# Mutating a nanobody against a DUF2384 protein

The target was a DUF2384 domain-containing protein from *Pseudoalteromonas*: MTRSNVNLESTESALVALKAFFSIMTQWRVSEEEQRILLGNPTNEVFETWKCGEATSLEKDVFMRISYVIGIYKNLMTLFPKQNQANEWLHKPNKAFDGSTALGLMLLGQTVHLREVRRYLDAQL

The starting binder was a 121-residue nanobody: QVQLVESGGGLVQAGGSLRLSCAASGFTDNFNVMRWYRQAPGKEREWVAAIESLFGYTYYADSVKGRFTISRDNAKNTVYLQMNSLKPEDTAVYYCNVYIFGGGEGPENYWGQGTQVTVSA

Computed backbone of the complex, before any changes:
């Protein structure tokens, strides 16, 4: 087994990443069903484990998804003077997404969809 | 190139205080977790405290809760460890660490060189 120090760091990193993710979900008012999609569709049992702070590790894809979500959040905080405007942006129809919402694009369920929203916001900075 | 430089270590009597600093440079505006570890002679390195870059949430090992405080000055890109009520068992080399989450590139761990803290009875 090659998981000595890496496992301990993975556990702490998983807990830190998930706490940041769920804090964002509360601010954005994203439903739990939608949150599961953003995280790569874990089973309901696994998702509840993550919410309760009992995750021991996360797959790389889940870390990447969370990283994109955090990046989107940070870009919105930079672009909007008020936090409520930043938090509501993803729920608003947007011409850049053919009239759909950014959240709607994110909910298509692939990591590339999170990256597309992140890249769009990067370009607005 | 990511660089972490610790400072503020020294010799202090039991019950005293020290403040460690970790000056960080060379990483992007990605989500990151800055951490303190320590290693006493003949022991394995152990985690002490962490602070994350988005909301500023802090985390502590049980052995230091209530005595140590981690904080971050974003303008200086510097993390601090305020160590109060020091005990001889806190004697160790203290290391700064950062775990950086990449947006498409793999995350990385980086370590500082360490600073010695010695607590005399």

The site was largely helical. The target offered nonpolar surface at Val16, Ala17, Ala20, Ile24, Phe63, Ile70 and Tyr73, alongside polar Ser23 and charged Glu12, Lys19 and Lys74. The nanobody met it with all three binding loops, CDR1 to CDR3, and some framework. Residues are numbered sequentially along each chain, not by an antibody scheme.

Every structure and every effect on binding described here came from computation rather than experiment. Each design was built on the best one so far, called the baseline.

## Y57L

The binder's Tyr57, in CDR2, lay against target Lys19 and hydrogen-bonded to Ser23. The Y57L variant was predicted to be a far worse binder than the baseline. Leucine made no lasting contact, probably because it had neither the ring's reach nor its hydroxyl.

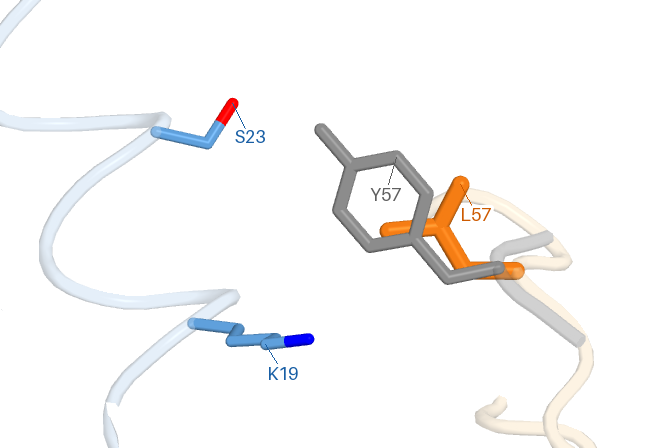
Y57L beside target Lys19 and Ser23, with the old side chain gray, the new one orange and target residues blue. Here and below, any dashes link polar atoms that lie close in one sampled model; the discussion ignores those that don't recur across predictions.

## Y57K and Y59G

This design replaced Tyr57 along with its CDR2 neighbor Tyr59, which rested on target Val16 and Lys19. With both mutations, the binder's engagement was expected to be severely impaired.

Lys57 still touched target Lys19 but lacked the bond to Ser23, and Gly59 only grazed the surface. Added contacts from binder Phe31, Val33 and Arg35 did not compensate. Losing the rings and pairing like charges could both have hurt.

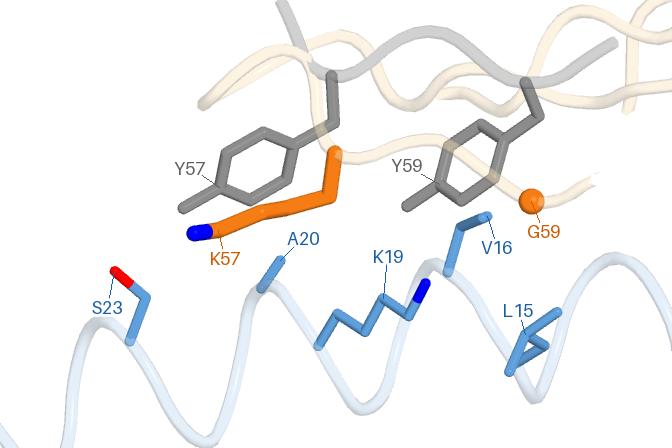
Y57K and Y59G near target Val16, Lys19 and Ser23.

## N30K

Asn30, in CDR1, just brushed target Lys74 and Arg118. In the prediction, N30K left the binder holding on about as tightly, and it was not kept. The lysine found no steady partner, suggesting that this position contributed little.

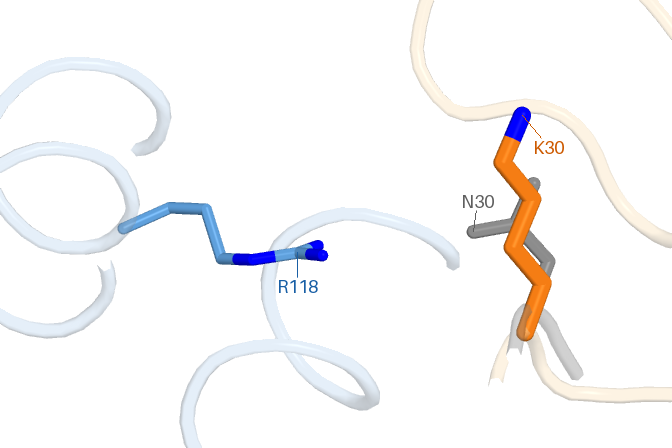
N30K with target Arg118.

## L54D

Leu54, in CDR2, nestled against target Ile24, Tyr73 and Lys74. When L54D was introduced into the baseline, modelled binding weakened.

Aspartate formed a salt bridge with Lys74 but gave up Ile24 and Tyr73. The binder shifted, gaining CDR3 contacts while its Glu52 left target Val16. The new charge pair apparently could not repay the lost hydrophobic packing.

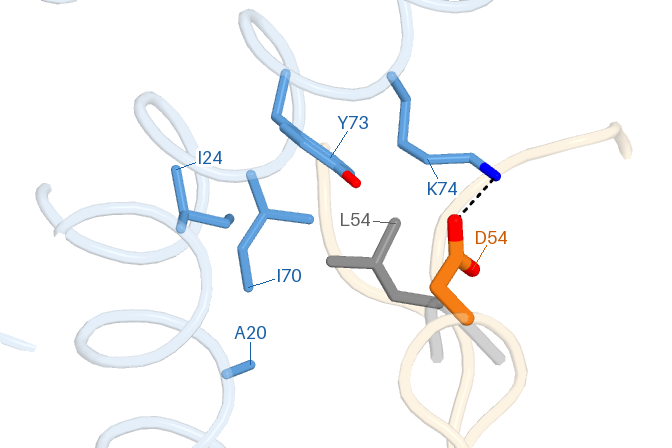
L54D among target Ile24, Tyr73 and Lys74.

## L54G

The next design put glycine in place of the same leucine. This binder was computed to bind far more weakly than the baseline. It could not be placed reliably on the target, so there were no contacts to interpret, though an emptied patch and a floppier loop were plausible causes.

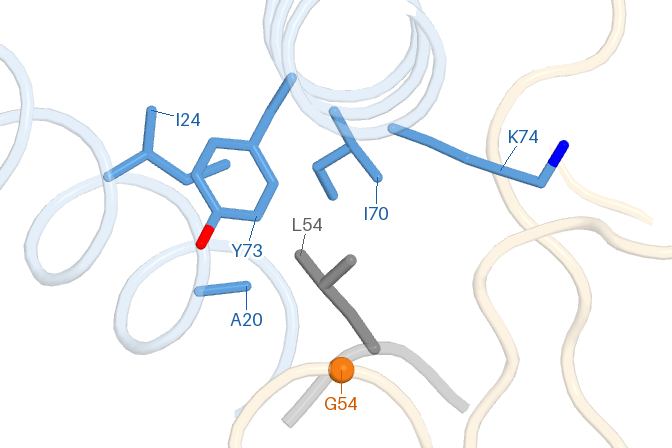
L54G with target Ile24, Ile70, Tyr73 and Lys74.

## L54A

L54A offered that patch a methyl group instead of leucine's branched chain. Predicted affinity dropped sharply. Ala54 made only glancing contact with target Ile70, which suggested that a nonpolar residue here also needed enough length to reach the surface. The starting nanobody remained the baseline.

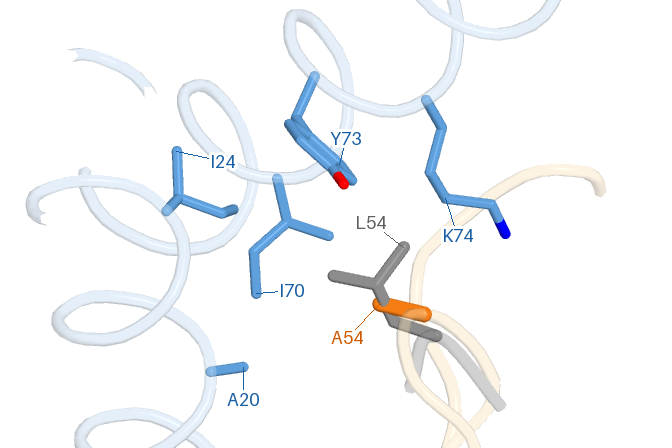
L54A with target Ile24, Ile70, Tyr73 and Lys74.

## V33I and Y99F

Val33, in CDR1, sat on target Val16, while Tyr99, in CDR3, scarcely reached target Ser13. The variant carrying V33I and Y99F was predicted to be a better binder and became the baseline.

Ile33 kept the Val16 contact, and Phe99 settled against target Ser13 and Phe63. Shedding the hydroxyl may have let the ring fit more closely, and isoleucine added a little nonpolar bulk, but neither mutation was tested alone.

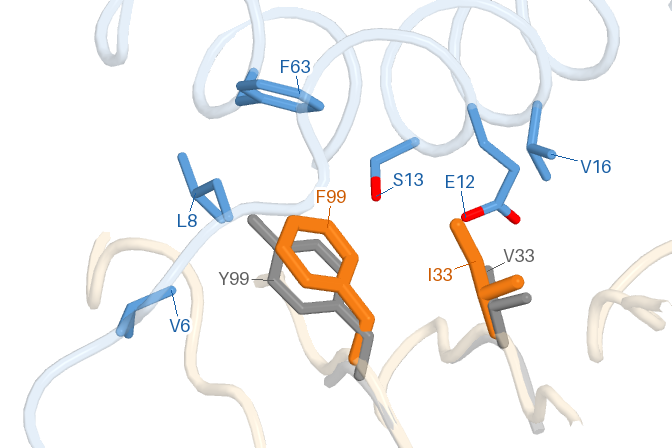
V33I and Y99F near target Ser13, Val16 and Phe63.

## F101L

In the new baseline, Phe101 of CDR3 contacted target Ala17, Phe63 and Ser67. With F101L, the binder's engagement was expected to be enhanced, and the mutation was carried forward.

Leucine kept Phe63 and Ser67 and traded Ala17 for target Ile66. Its branched shape may have suited this helix better than a flat ring. The gain came even though binder Arg35 lost its salt bridge to target Glu12.

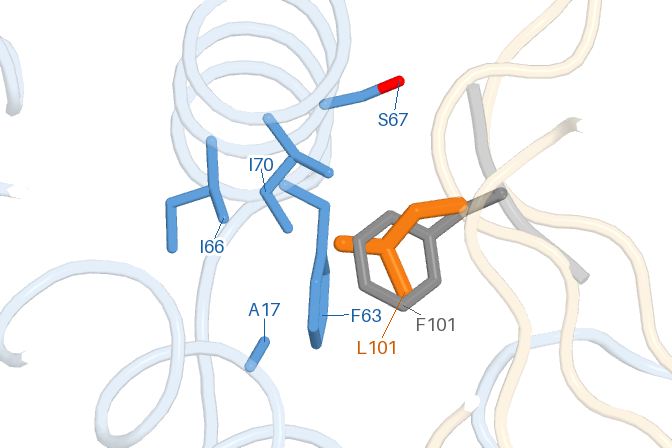
F101L among target Ala17, Phe63, Ile66 and Ser67.

## N109D

Asn109, in CDR3, shared a backbone-to-backbone hydrogen bond with target Ser4. N109D left predicted binding about as tight as before and was not adopted.

Asp109 also bonded to Ser4, while target Glu12 gained a salt bridge from binder Arg35 and a hydrogen bond from binder Tyr37. Such polar contacts may only have repaid the cost of displacing water.

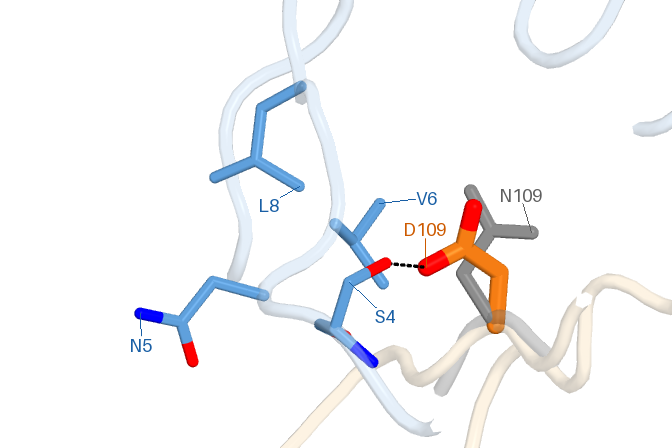
N109D beside target Ser4, Asn5 and Val6.

## I33G and Y57F

The binder's Ile33 covered target Val16, and its Tyr57 still engaged target Lys19 and Ser23. When I33G and Y57F were introduced together, computed binding weakened.

Gly33 had no stable contact. Phe57 lay against both of tyrosine's partners but could not make the hydrogen bond. Elsewhere, among other changes, binder Leu101 lost target Ile66. Either the missing bulk or the missing hydroxyl could have been responsible.

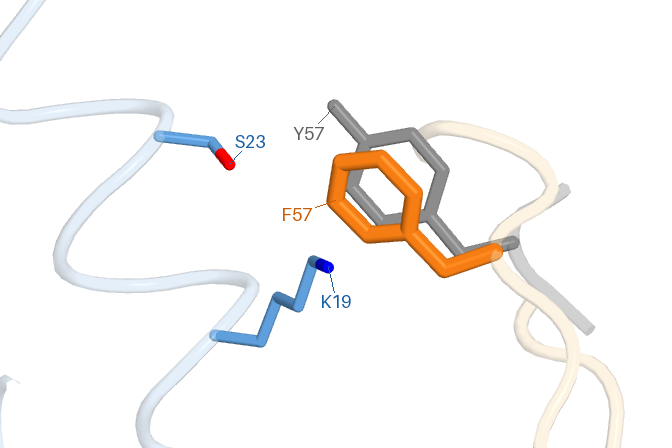
Y57F with target Lys19 and Ser23.

## F99R

This design put arginine where the binder's Phe99 met target Ser13 and Phe63. It was predicted to bind far more weakly than the baseline.

Arg99 retained only Ser13, and binder Leu101 lost target Ile66 and Ser67, although the salt bridge to target Glu12 returned. A charged group probably fitted poorly beside Phe63 and disturbed the neighboring packing.

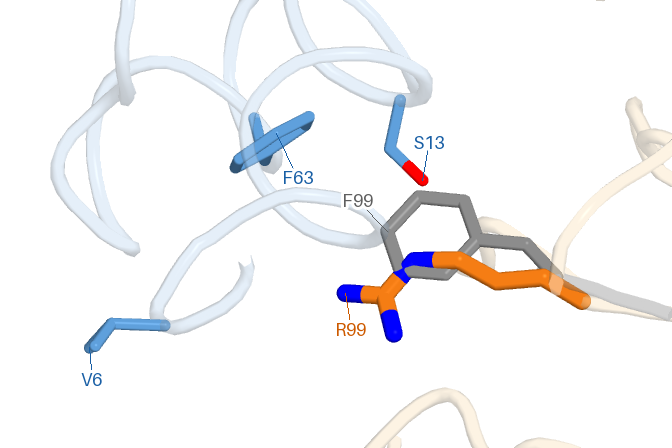
F99R near target Val6, Ser13 and Phe63.

## G103W

Gly103, in CDR3, only skimmed target Met64. With G103W, predicted affinity stayed about level, and the baseline stood.

Tryptophan reached target Arg118, and binder Tyr57 added packing against target Ser23, but binder Leu101 lost target Ile66. The gains and the loss may have cancelled.

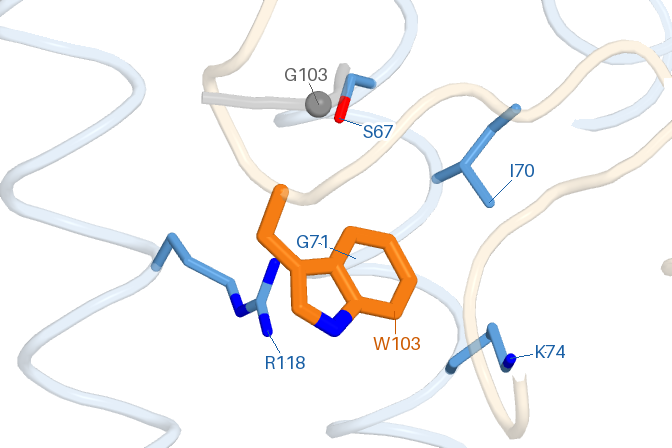
G103W near target Ser67 and Arg118, with the old binder laid onto the new pose.

## N30D and E52V

The binder's Asn30 had no steady partner by this point, while Glu52, in CDR2, leaned on target Val16. The variant with N30D and E52V was modelled as a far worse binder.

Asp30 remained unengaged and Val52 still touched Val16, but the nanobody shifted. Its Asp29 swapped a backbone hydrogen bond for a salt bridge with target Lys74, and its Leu54 lost target Ile24 and Ile70. Unseating Leu54 was a likely cause, though either mutation could have triggered it.

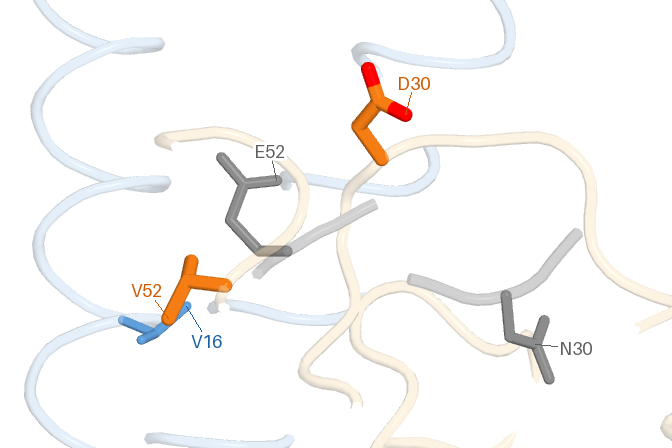
E52V and N30D, shown with target Val16.

## G103V

G103V placed a small branched side chain on the CDR3 glycine that skimmed target Met64. It left the binder with much the same predicted grip, so glycine stayed.

Valine contacted target Tyr68 and Arg118. As with tryptophan, binder Tyr57 gained packing and binder Leu101 lost target Ile66, suggesting another even trade.

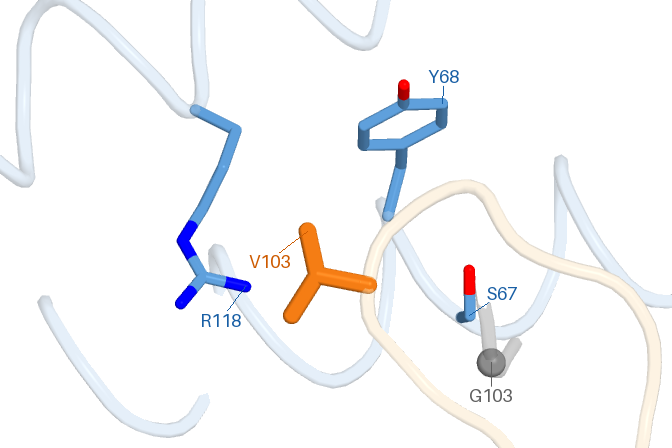
G103V near target Ser67, Tyr68 and Arg118, with the old binder laid onto the new pose.

## R35K

In the baseline, Arg35 of CDR1 hydrogen-bonded to target Ser13. When R35K was introduced, predicted binding improved, and the mutation was kept.

Lysine preserved that bond and added one to the backbone of target Glu9, while the binder's framework Tyr37 bonded to target Glu12. The compact amine may have fitted this polar spot better than arginine's broad tip. The Tyr37 bond alone seemed an unlikely explanation, since it had appeared with N109D without benefit.

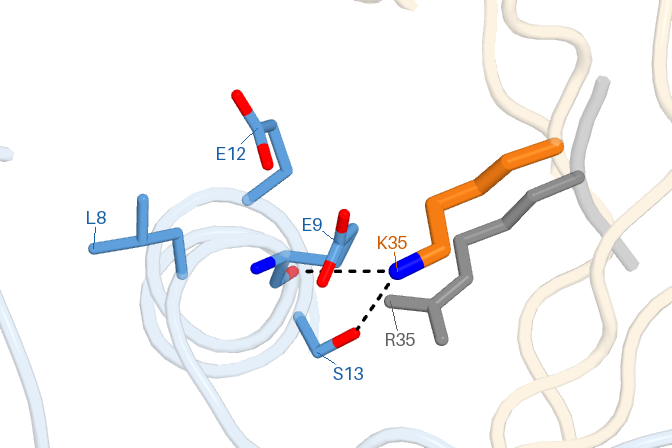
R35K among target Glu9, Glu12 and Ser13.

## V33I, R35K, Y99F and F101L together

The best design carried these four mutations: QVQLVESGGGLVQAGGSLRLSCAASGFTDNFNIMKWYRQAPGKEREWVAAIESLFGYTYYADSVKGRFTISRDNAKNTVYLQMNSLKPEDTAVYYCNVFILGGGEGPENYWGQGTQVTVSA

It was predicted to bind far better than the starting nanobody, and its interface was modelled with confidence.

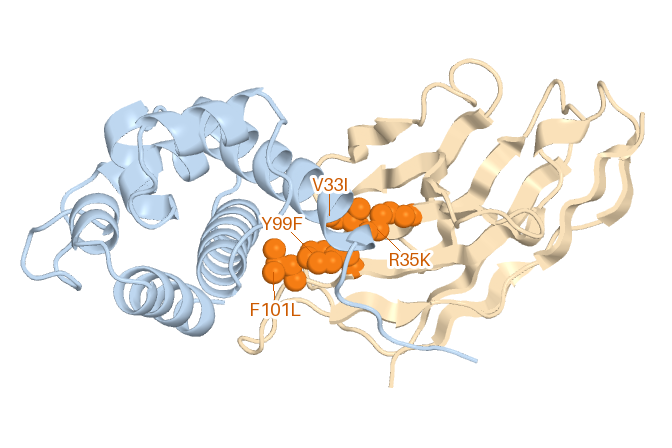
The final complex, with the target pale blue, the binder pale orange and the mutated side chains as orange spheres.

## What this target wants

The predictions favored well-fitted nonpolar side chains against the target's helices. In CDR2, that meant Leu54 against target Ile24, Ile70, Tyr73 and Lys74, with tyrosines kept at 57 and 59 along target Val16, Lys19 and Ser23. In CDR3, it meant Phe99 and Leu101 around target Phe63. Binder Ile33 covered target Val16, although positions 33 and 59 were changed only in pairs. The binder's Phe31 and Phe55 also lined the interface but were never varied.

Near target Glu9, Glu12 and Ser13, the predictions favored hydrogen-bond donors, with lysine preferred to arginine at binder position 35.

They argued against shrinking Leu54, removing the ring at 57, or placing aspartate at 54 or arginine at 99. Single mutations at binder positions 30, 103 and 109 made little difference, and an added salt bridge did not make up for lost hydrophobic packing.